Varying a nanobody against ribonuclease VapC3

The starting design is a 116-residue nanobody that sits against a largely helical face of its target, ribonuclease VapC3.

Target sequence: MNCVVDASVAAKWFFEEEHTDEALLLLDIGNELHTPDLLLIEFDSILCKRIRREEISEEEGEVIRDAIRSVPVQSHPSGDLLDAAFYLANRTRRSIYDCIYLALAMLLDGRMVTADRRFYDGVQGGLAEKCLLWVGDLV

Starting nanobody: QLQLVESGGGLVQAGGSMRLSCAASGTISRYSMGWHRQAPGKQRELVAKILFGAAYYDDSVKGRFTISRDNTKNTVYLQMNSLKVEDTAVYYCAAWRTFTSEPLYWGQGTQVTVSS

Folding the sequences together gives this model.
């Protein structure tokens, strides 16, 4: 199954957080994992925050940064997704950044998995509801 | 439950090389894997850790030790080169759920003795 992962899910692969066990299931199932290259910017932001908070060292951050780039996830140019993301953003009232992920999921006829509760809840009842999975519901 | 079994330990002369193996009873692709060691009278310390394709090493072994993994064989390796008497220890394989968590599973250990 084509699964689009966002930075909130990817962070759980490296840090002990709620739903880490569920997020890790994505890695050892026959899923095909995808992400827009925007994920790398968002993931670097997470790492910088954790370094500032002294939750990890700079050296540990560099190792994790290298590790995300070695995960078998197919990266897609975010620029190629912008036309669809712009349409979705104006229909869902979600940010263009969130809608880049949704647009990729729709392009692939797949599902976006998220650990961002506000994003997940905000899409329910709308046109993108079927494209979105809550990480806590993975089995 | 993931069972970890180390092998490859033994006696080696200083300057020599040795390769440790850690066979897992199940799929390791979703775990960080690594090695700790415990020298006589000392606390167990991290030696090396591998997460996907990225490795972390203790300063005392950088440039001498290489960690690797084969997910198709569910096996982790530690190649130890330029061995020193100070490397004498029991070496334990470990698996982590995440890079920054506590180890979830431990092996029983394998003795490495480096003689001068």
């Amino acid at each position: 199954m084509n699964c689009v992962v966002d930075a909130s899910v990817a962070a759980k692969w490296f840090f002990e957080e709620e739903h880490t066990d569920e997020a890790l299931l994505l890695l050892d199932i026959g899923n095909e994992l995808h992400t827009p290259d925007l994920l790398l910017i968002e993931f670097d932001s997470i790492l910088c925050k954790r370094i500032r908070r002294e939750e990890i060292s700079e050296e540990e951050g560099e190792v994790i940064r290298d590790a995300i780039r070695s995960v078998p996830v197919q990266s897609h140019p975010s620029g190629d997704l912008l036309d669809a993301a712009f349409y979705l953003a104006n229909r869902t009232r979600r940010s263009i950044y969130d809608c880049i992920y949704l647009a990729l999921a729709m392009l692939l006829d797949g599902r976006m998995v998220t650990a961002d509760r506000r994003f997940y809840d905000g899409v329910q009842g709308g046109l993108a509801e079927k494209c979105l999975l809550w990480v806590g519901d993975l089995v | 439950q993931l069972q970890l079994v180390e092998s490859g330990g033994g006696l080696v002369q200083a300057g020599g090389s040795m390769r440790l193996s850690c066979a897992a009873s199940g799929t390791i692709s979703r775990y960080s894997m690594g090695w700790h060691r415990q020298a006589p009278g000392k606390q167990r310390e991290l030696v090396a850790k591998i997460l996907f394709g990225a490795a972390y090493y203790d300063d005392s072994v950088k440039g001498r030790f290489t960690i690797s993994r084969d997910n198709t064989k569910n096996t982790v390796y530690l190649q130890m080169n330029s061995l020193k008497v100070e490397d004498t220890a029991v070496y334990y394989c470990a698996a982590w759920r995440t890079f920054t968590s506590e180890p979830l599973y431990w092996g029983q250990g394998t003795q490495v003795t480096v003689s001068s």

Residues are numbered sequentially along each chain, without an antibody scheme. The nanobody's CDR2 loop covers a hydrophobic patch that includes the target's Phe14, Leu27, Val63, Ala67 and Val71. CDR3 follows the target's Trp13 to Glu16 stretch, while the nanobody's Arg30, Lys62 and Arg97 form salt bridges with surrounding acidic residues. All structures and outcomes here are computed predictions, with no confirmation by experiment. Each trial edits the incumbent, the best design so far.

Problem: What does histidine in place of Tyr56 do in CDR2?

Solution: Computed binding goes down. Tyrosine rests against the target's Glu59 and Val63, whereas the histidine variant cannot be placed reliably. A smaller, more polar ring may be a poorer partner for the valine.

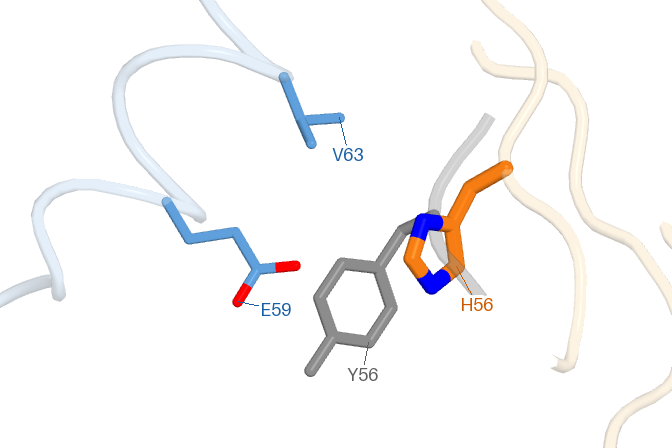
Histidine (orange) in place of Tyr56 (gray), with the target's Glu59 and Val63 (blue). These views use one predicted model apiece and draw its polar contacts as dashes; the text follows the consensus of the predictions, so the two can differ.

Problem: How does proline in place of Phe52, also in CDR2, fare?

Solution: Computed binding drops. Phenylalanine lies across the target's Phe14, Leu27, Ala67 and Val71. With proline the pose is uncertain, but its small ring probably cannot cover that patch, and it may distort the loop.

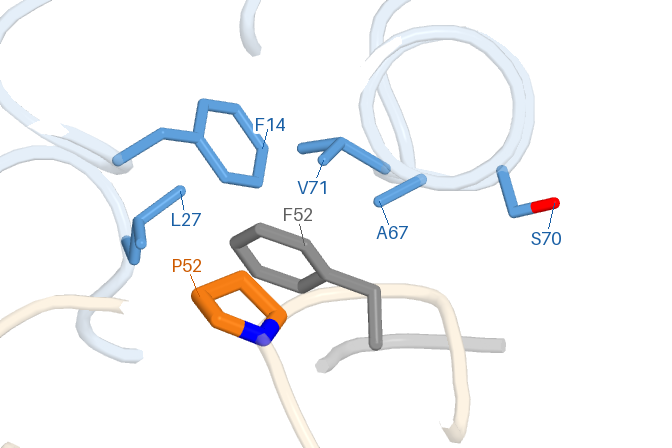
Proline in place of Phe52, with the target's Phe14, Leu27, Ala67 and Val71.

Problem: What about valine in place of the neighbouring Leu51?

Solution: Computed binding goes up sharply, and this variant becomes the incumbent. Valine touches the target's Phe14 and Ala67 as leucine does, and the nanobody's Phe52 now also reaches the target's Trp13. The shorter side chain may let its aromatic neighbour settle more snugly.

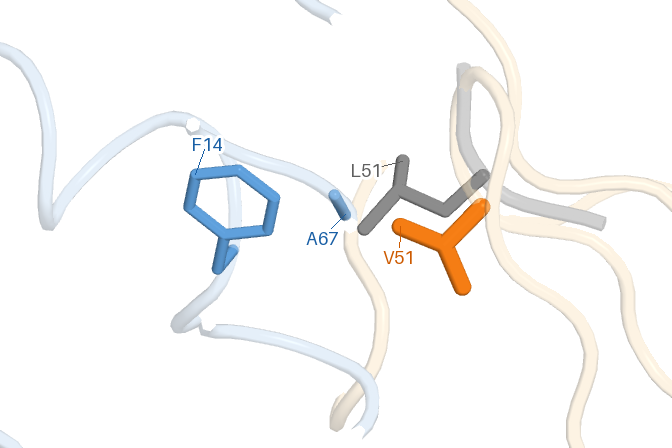
Valine in place of Leu51, with the target's Phe14 and Ala67.

Problem: What happens with aspartate in place of Thr98 in CDR3?

Solution: Computed binding falls steeply. Threonine nestles against the target's Trp13, Phe14 and Phe15 and hydrogen-bonds to Glu16. The aspartate variant has no dependable pose; a charge probably fits badly against these aromatic residues, and Glu16 may repel it.

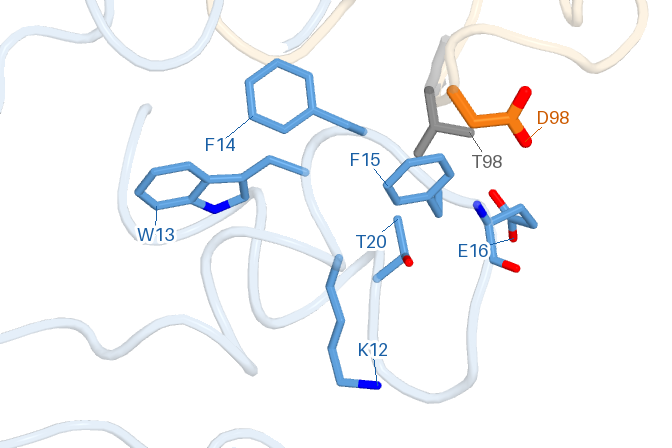
Aspartate in place of Thr98, with the target's Trp13, Phe14, Phe15 and Glu16.

Problem: What does methionine in place of Phe99 do in the same loop?

Solution: Computed binding goes down. Phenylalanine contacts the target's Glu60, Val63 and Ile64, and its backbone hydrogen-bonds to that of Phe14. Methionine touches Phe14, Val63 and Ile64 but loses Glu60 and the hydrogen bond, and the salt bridge from framework Lys62 to the target's Glu59 disappears. A rigid ring may fill this space better than a flexible chain.

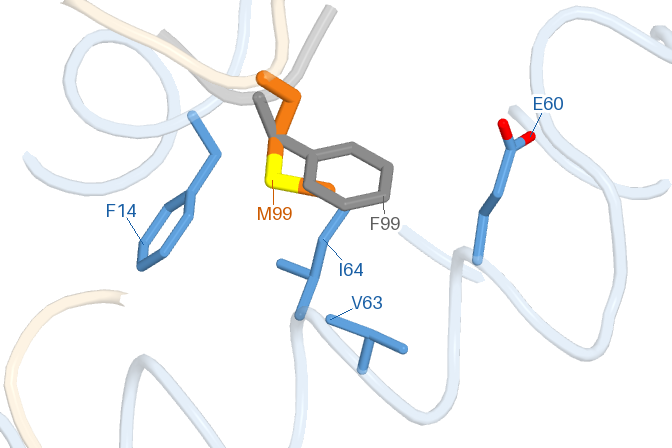
Methionine in place of Phe99, with the target's Phe14, Glu60, Val63 and Ile64.

Problem: How does threonine in place of Arg30 fare in CDR1?

Solution: Computed binding goes up, so the edit joins Val51 in the incumbent. Arginine's salt bridge to the target's Asp28 gives way to threonine resting against Leu27. Compact packing may be worth more here than an ion pair that competes with water.

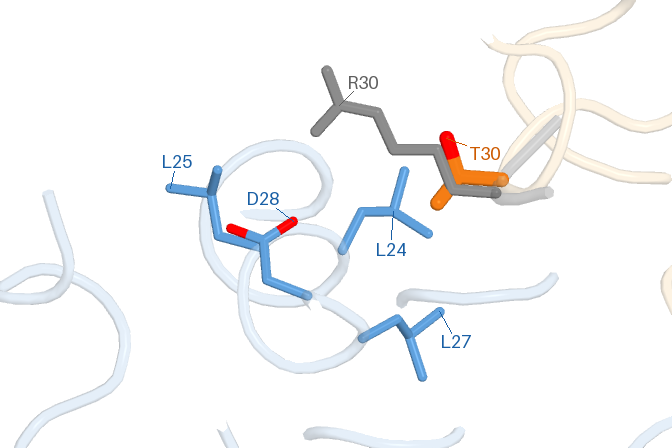
Threonine in place of Arg30, with the target's Leu24, Leu27 and Asp28.

Problem: What comes of arginine in place of Tyr57 in CDR2, together with glutamate in place of Ser101 in CDR3?

Solution: Computed binding goes down a long way. Tyrosine grazes the target's Glu59, while arginine finds no lasting partner. Serine only brushes the target's Glu16, but glutamate presses against it, bringing like charges together. The nanobody's Tyr56 also loses the target's Glu60, and its Thr100 stops hydrogen-bonding to the target's Phe14. Repulsion is plausible, though neither edit can be blamed alone.

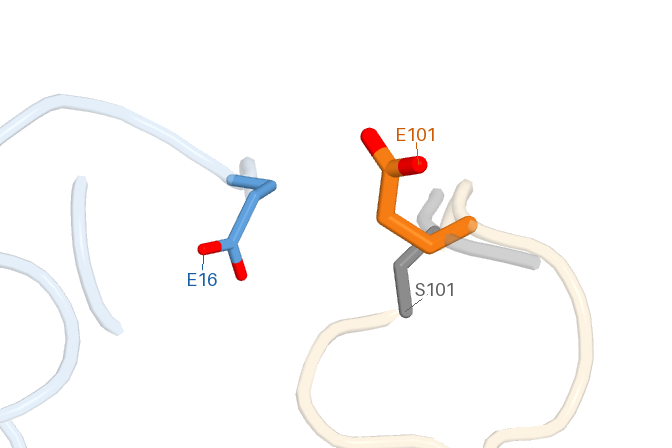
Glutamate in place of Ser101, with the target's Glu16.

Problem: What does glycine in place of Ala55 do in CDR2?

Solution: Computed binding holds about level, and the incumbent keeps alanine. Either residue merely skims the target's Val63, so the methyl group seems to contribute little.

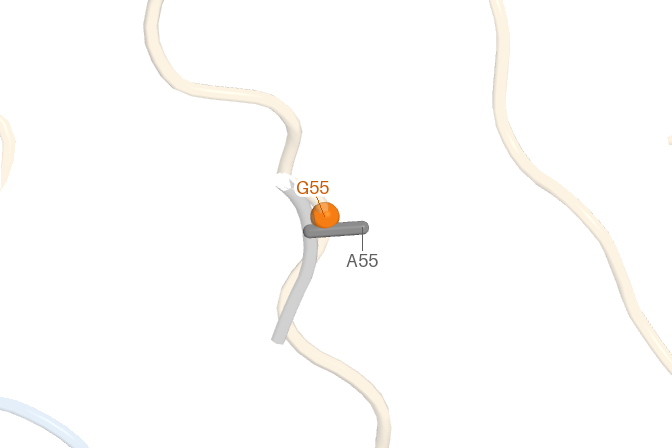
Glycine in place of Ala55, with no target residue near enough to draw.

Problem: What about tyrosine in place of Phe52?

Solution: Computed binding declines. Tyrosine keeps the ring's contacts with the target's Leu27 and Val71 but loses Trp13 and Phe14. The added hydroxyl may be hard to accommodate on this nonpolar patch, shifting the ring.

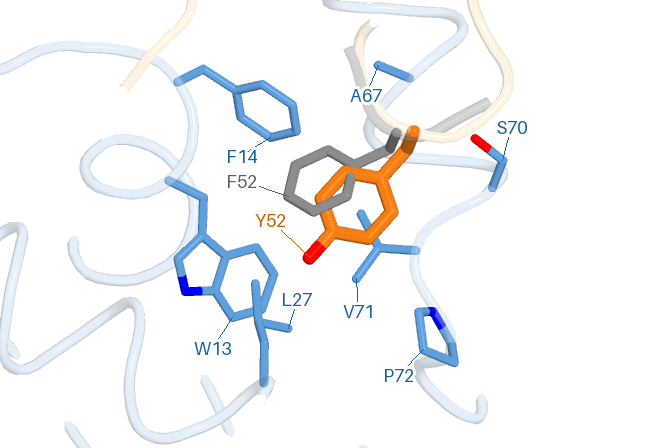
Tyrosine in place of Phe52, with the target's Trp13, Phe14, Leu27 and Val71.

Problem: How does leucine in place of Thr30 fare?

Solution: Computed binding goes down. Both side chains meet the target's Leu27, but with leucine the nanobody's Phe52 parts from the target's Trp13. As threonine also outranks arginine, this position seems to prefer a small side chain.

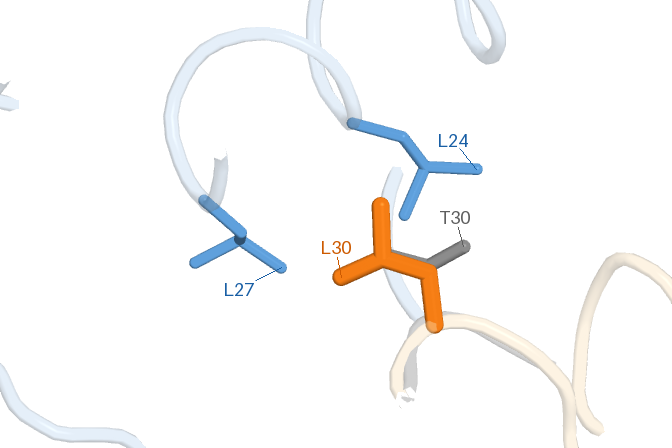
Leucine in place of Thr30, with the target's Leu24 and Leu27.

Problem: What happens with phenylalanine in place of Val51, plus isoleucine in place of Thr100 in CDR3?

Solution: The pair sends computed binding far down. Position 51 keeps the target's Phe14 but loses Ala67. Isoleucine retains threonine's contact with the target's Phe15 and its backbone bond to Phe14, and adds Ile56 and Ile64, but lacks the hydroxyl that bonds to Phe14's backbone. The nanobody's Phe52 trades the target's Trp13 and Phe14 for Pro72, and its Tyr56 leaves the target's Glu60. Crowding in CDR2, the missing hydroxyl or both could be responsible.

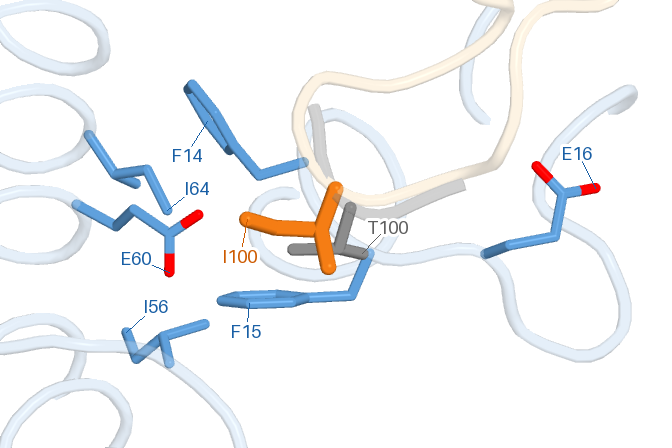
Isoleucine in place of Thr100, with the target's Phe14, Phe15, Ile56 and Ile64.

Problem: What does asparagine in place of Arg97 do in CDR3?

Solution: Computed binding drops sharply. Arginine forms a salt bridge with the target's Asp21 and leans on Leu24, while the variant yields no trustworthy pose. Short, neutral asparagine probably lacks the reach and charge this acidic patch calls for.

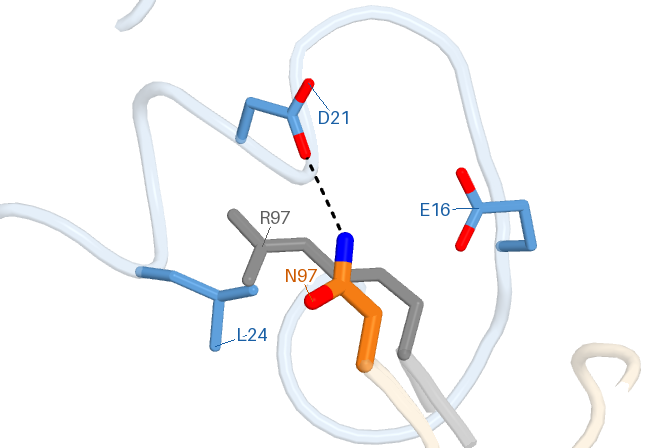
Asparagine in place of Arg97, with the target's Glu16, Asp21 and Leu24.

Problem: What comes of lysine in place of Arg97, together with threonine in place of Ser32 in CDR1?

Solution: Computed binding goes up, and both edits enter the incumbent. Lysine keeps arginine's hold on the target's Asp21 and Leu24, and adds a salt bridge to Glu16 and contact with Thr20. The nanobody's Thr98 now lies against the target's Glu16, although Phe99 loses its backbone bond to the target's Phe14. Position 32 has no consistent target contact before or after, so lysine is the likelier cause, but the trial does not separate them.

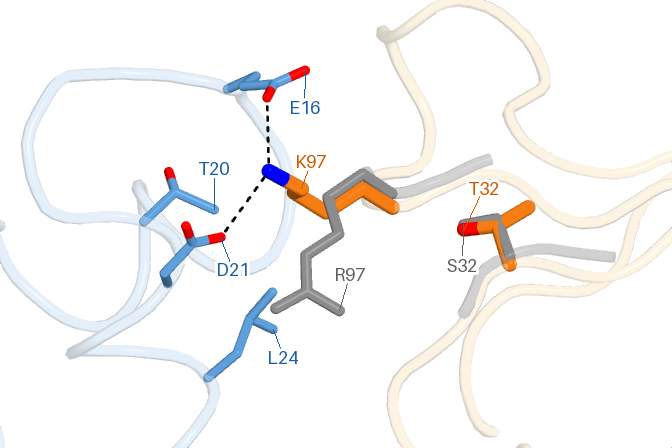
Lysine in place of Arg97 and threonine in place of Ser32, with the target's Glu16, Thr20, Asp21 and Leu24.

Problem: How does leucine in place of Tyr56 fare?

Solution: Computed binding is essentially unchanged, and tyrosine stays. Leucine keeps the target's Glu59 and Val63 while giving up Glu60, suggesting that a hydrophobic side chain can serve here without being aromatic.

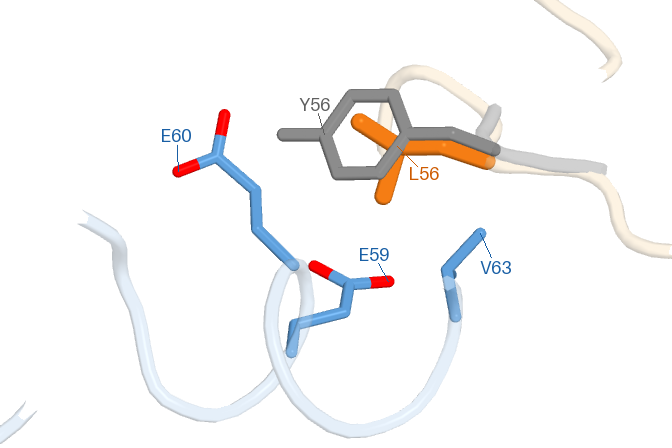
Leucine in place of Tyr56, with the target's Glu59, Glu60 and Val63.

Problem: What about arginine in place of Thr98?

Solution: Computed binding goes down steeply. Arginine abandons threonine's contacts with the target's Trp13, Phe14 and Phe15, lying along Glu16 and Thr20 to pair with Asp21. The nanobody's Phe99 regains its backbone bond, but Lys97 loses the target's Glu16 and Thr20. The adjacent positive side chains appear to compete for one acidic patch.

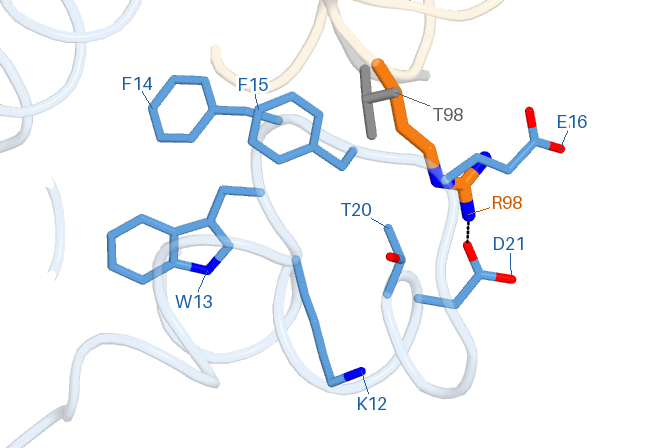
Arginine in place of Thr98, with the target's Trp13 to Glu16, Thr20 and Asp21.

Problem: What does phenylalanine in place of Tyr56 do?

Solution: Computed binding stays about the same, as does the set of target partners, Glu59, Glu60 and Val63. The incumbent keeps tyrosine, though its hydroxyl looks dispensable.

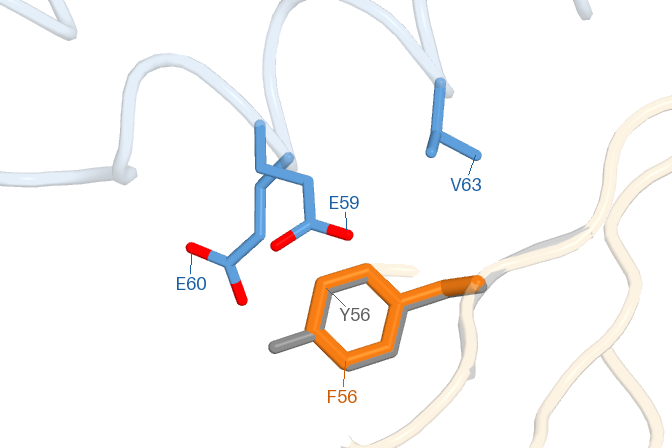
Phenylalanine in place of Tyr56, with the target's Glu59, Glu60 and Val63.

Problem: What happens with asparagine in place of Lys97?

Solution: Computed binding falls a long way. Lysine bridges the target's Glu16 and Asp21 and rests on Thr20 and Leu24, whereas the asparagine variant's placement is uncertain. This again suggests a need for length and positive charge.

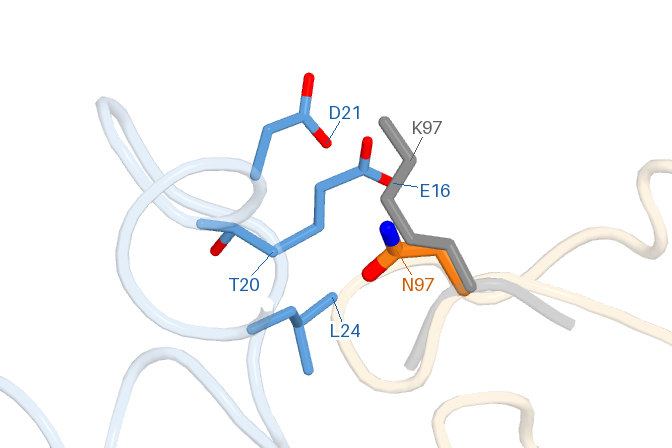
Asparagine in place of Lys97, laid onto the incumbent's pose, with the target's Glu16, Thr20, Asp21 and Leu24.

The best design overall carries Thr30, Thr32, Val51 and Lys97. Its computed binding is far above the start's, and its interface is predicted with confidence.

Final nanobody: QLQLVESGGGLVQAGGSMRLSCAASGTISTYTMGWHRQAPGKQRELVAKIVFGAAYYDDSVKGRFTISRDNTKNTVYLQMNSLKVEDTAVYYCAAWKTFTSEPLYWGQGTQVTVSS

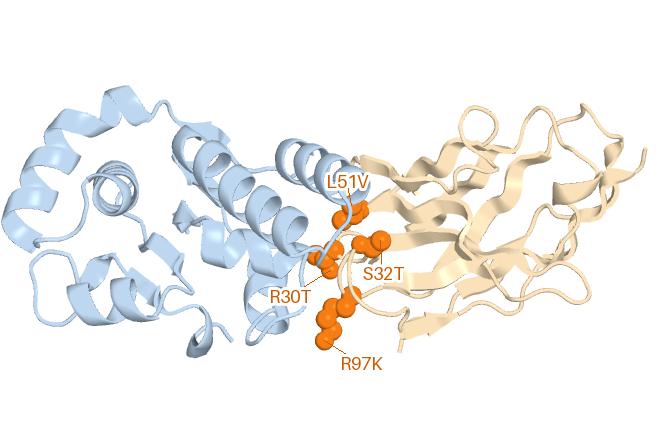
The final complex, with the target pale blue, the nanobody pale orange and side chains that differ from the start as orange spheres.

Against this target, the predictions favor a closely fitted hydrophobic CDR2: compact valine at 51, phenylalanine at 52 over the target's Phe14, Leu27 and Val71, and tyrosine, phenylalanine or leucine at 56 beside the target's Val63. In CDR1, they prefer a small threonine at 30. In CDR3, they favor a long positive side chain at 97 for the target's Glu16 and Asp21, threonine at 98 against its aromatic residues, and phenylalanine at 99 against its Val63 and Ile64. Threonine at 100 supplies hydrogen bonds to the target's backbone, although its contribution is never tested alone.

The predictions argue against proline or tyrosine at 52, histidine at 56, bulk at 30, a short neutral residue at 97, either charge at 98 and methionine at 99. A large ring at 51 and an acid at 101 also look risky, but that evidence comes only from paired edits.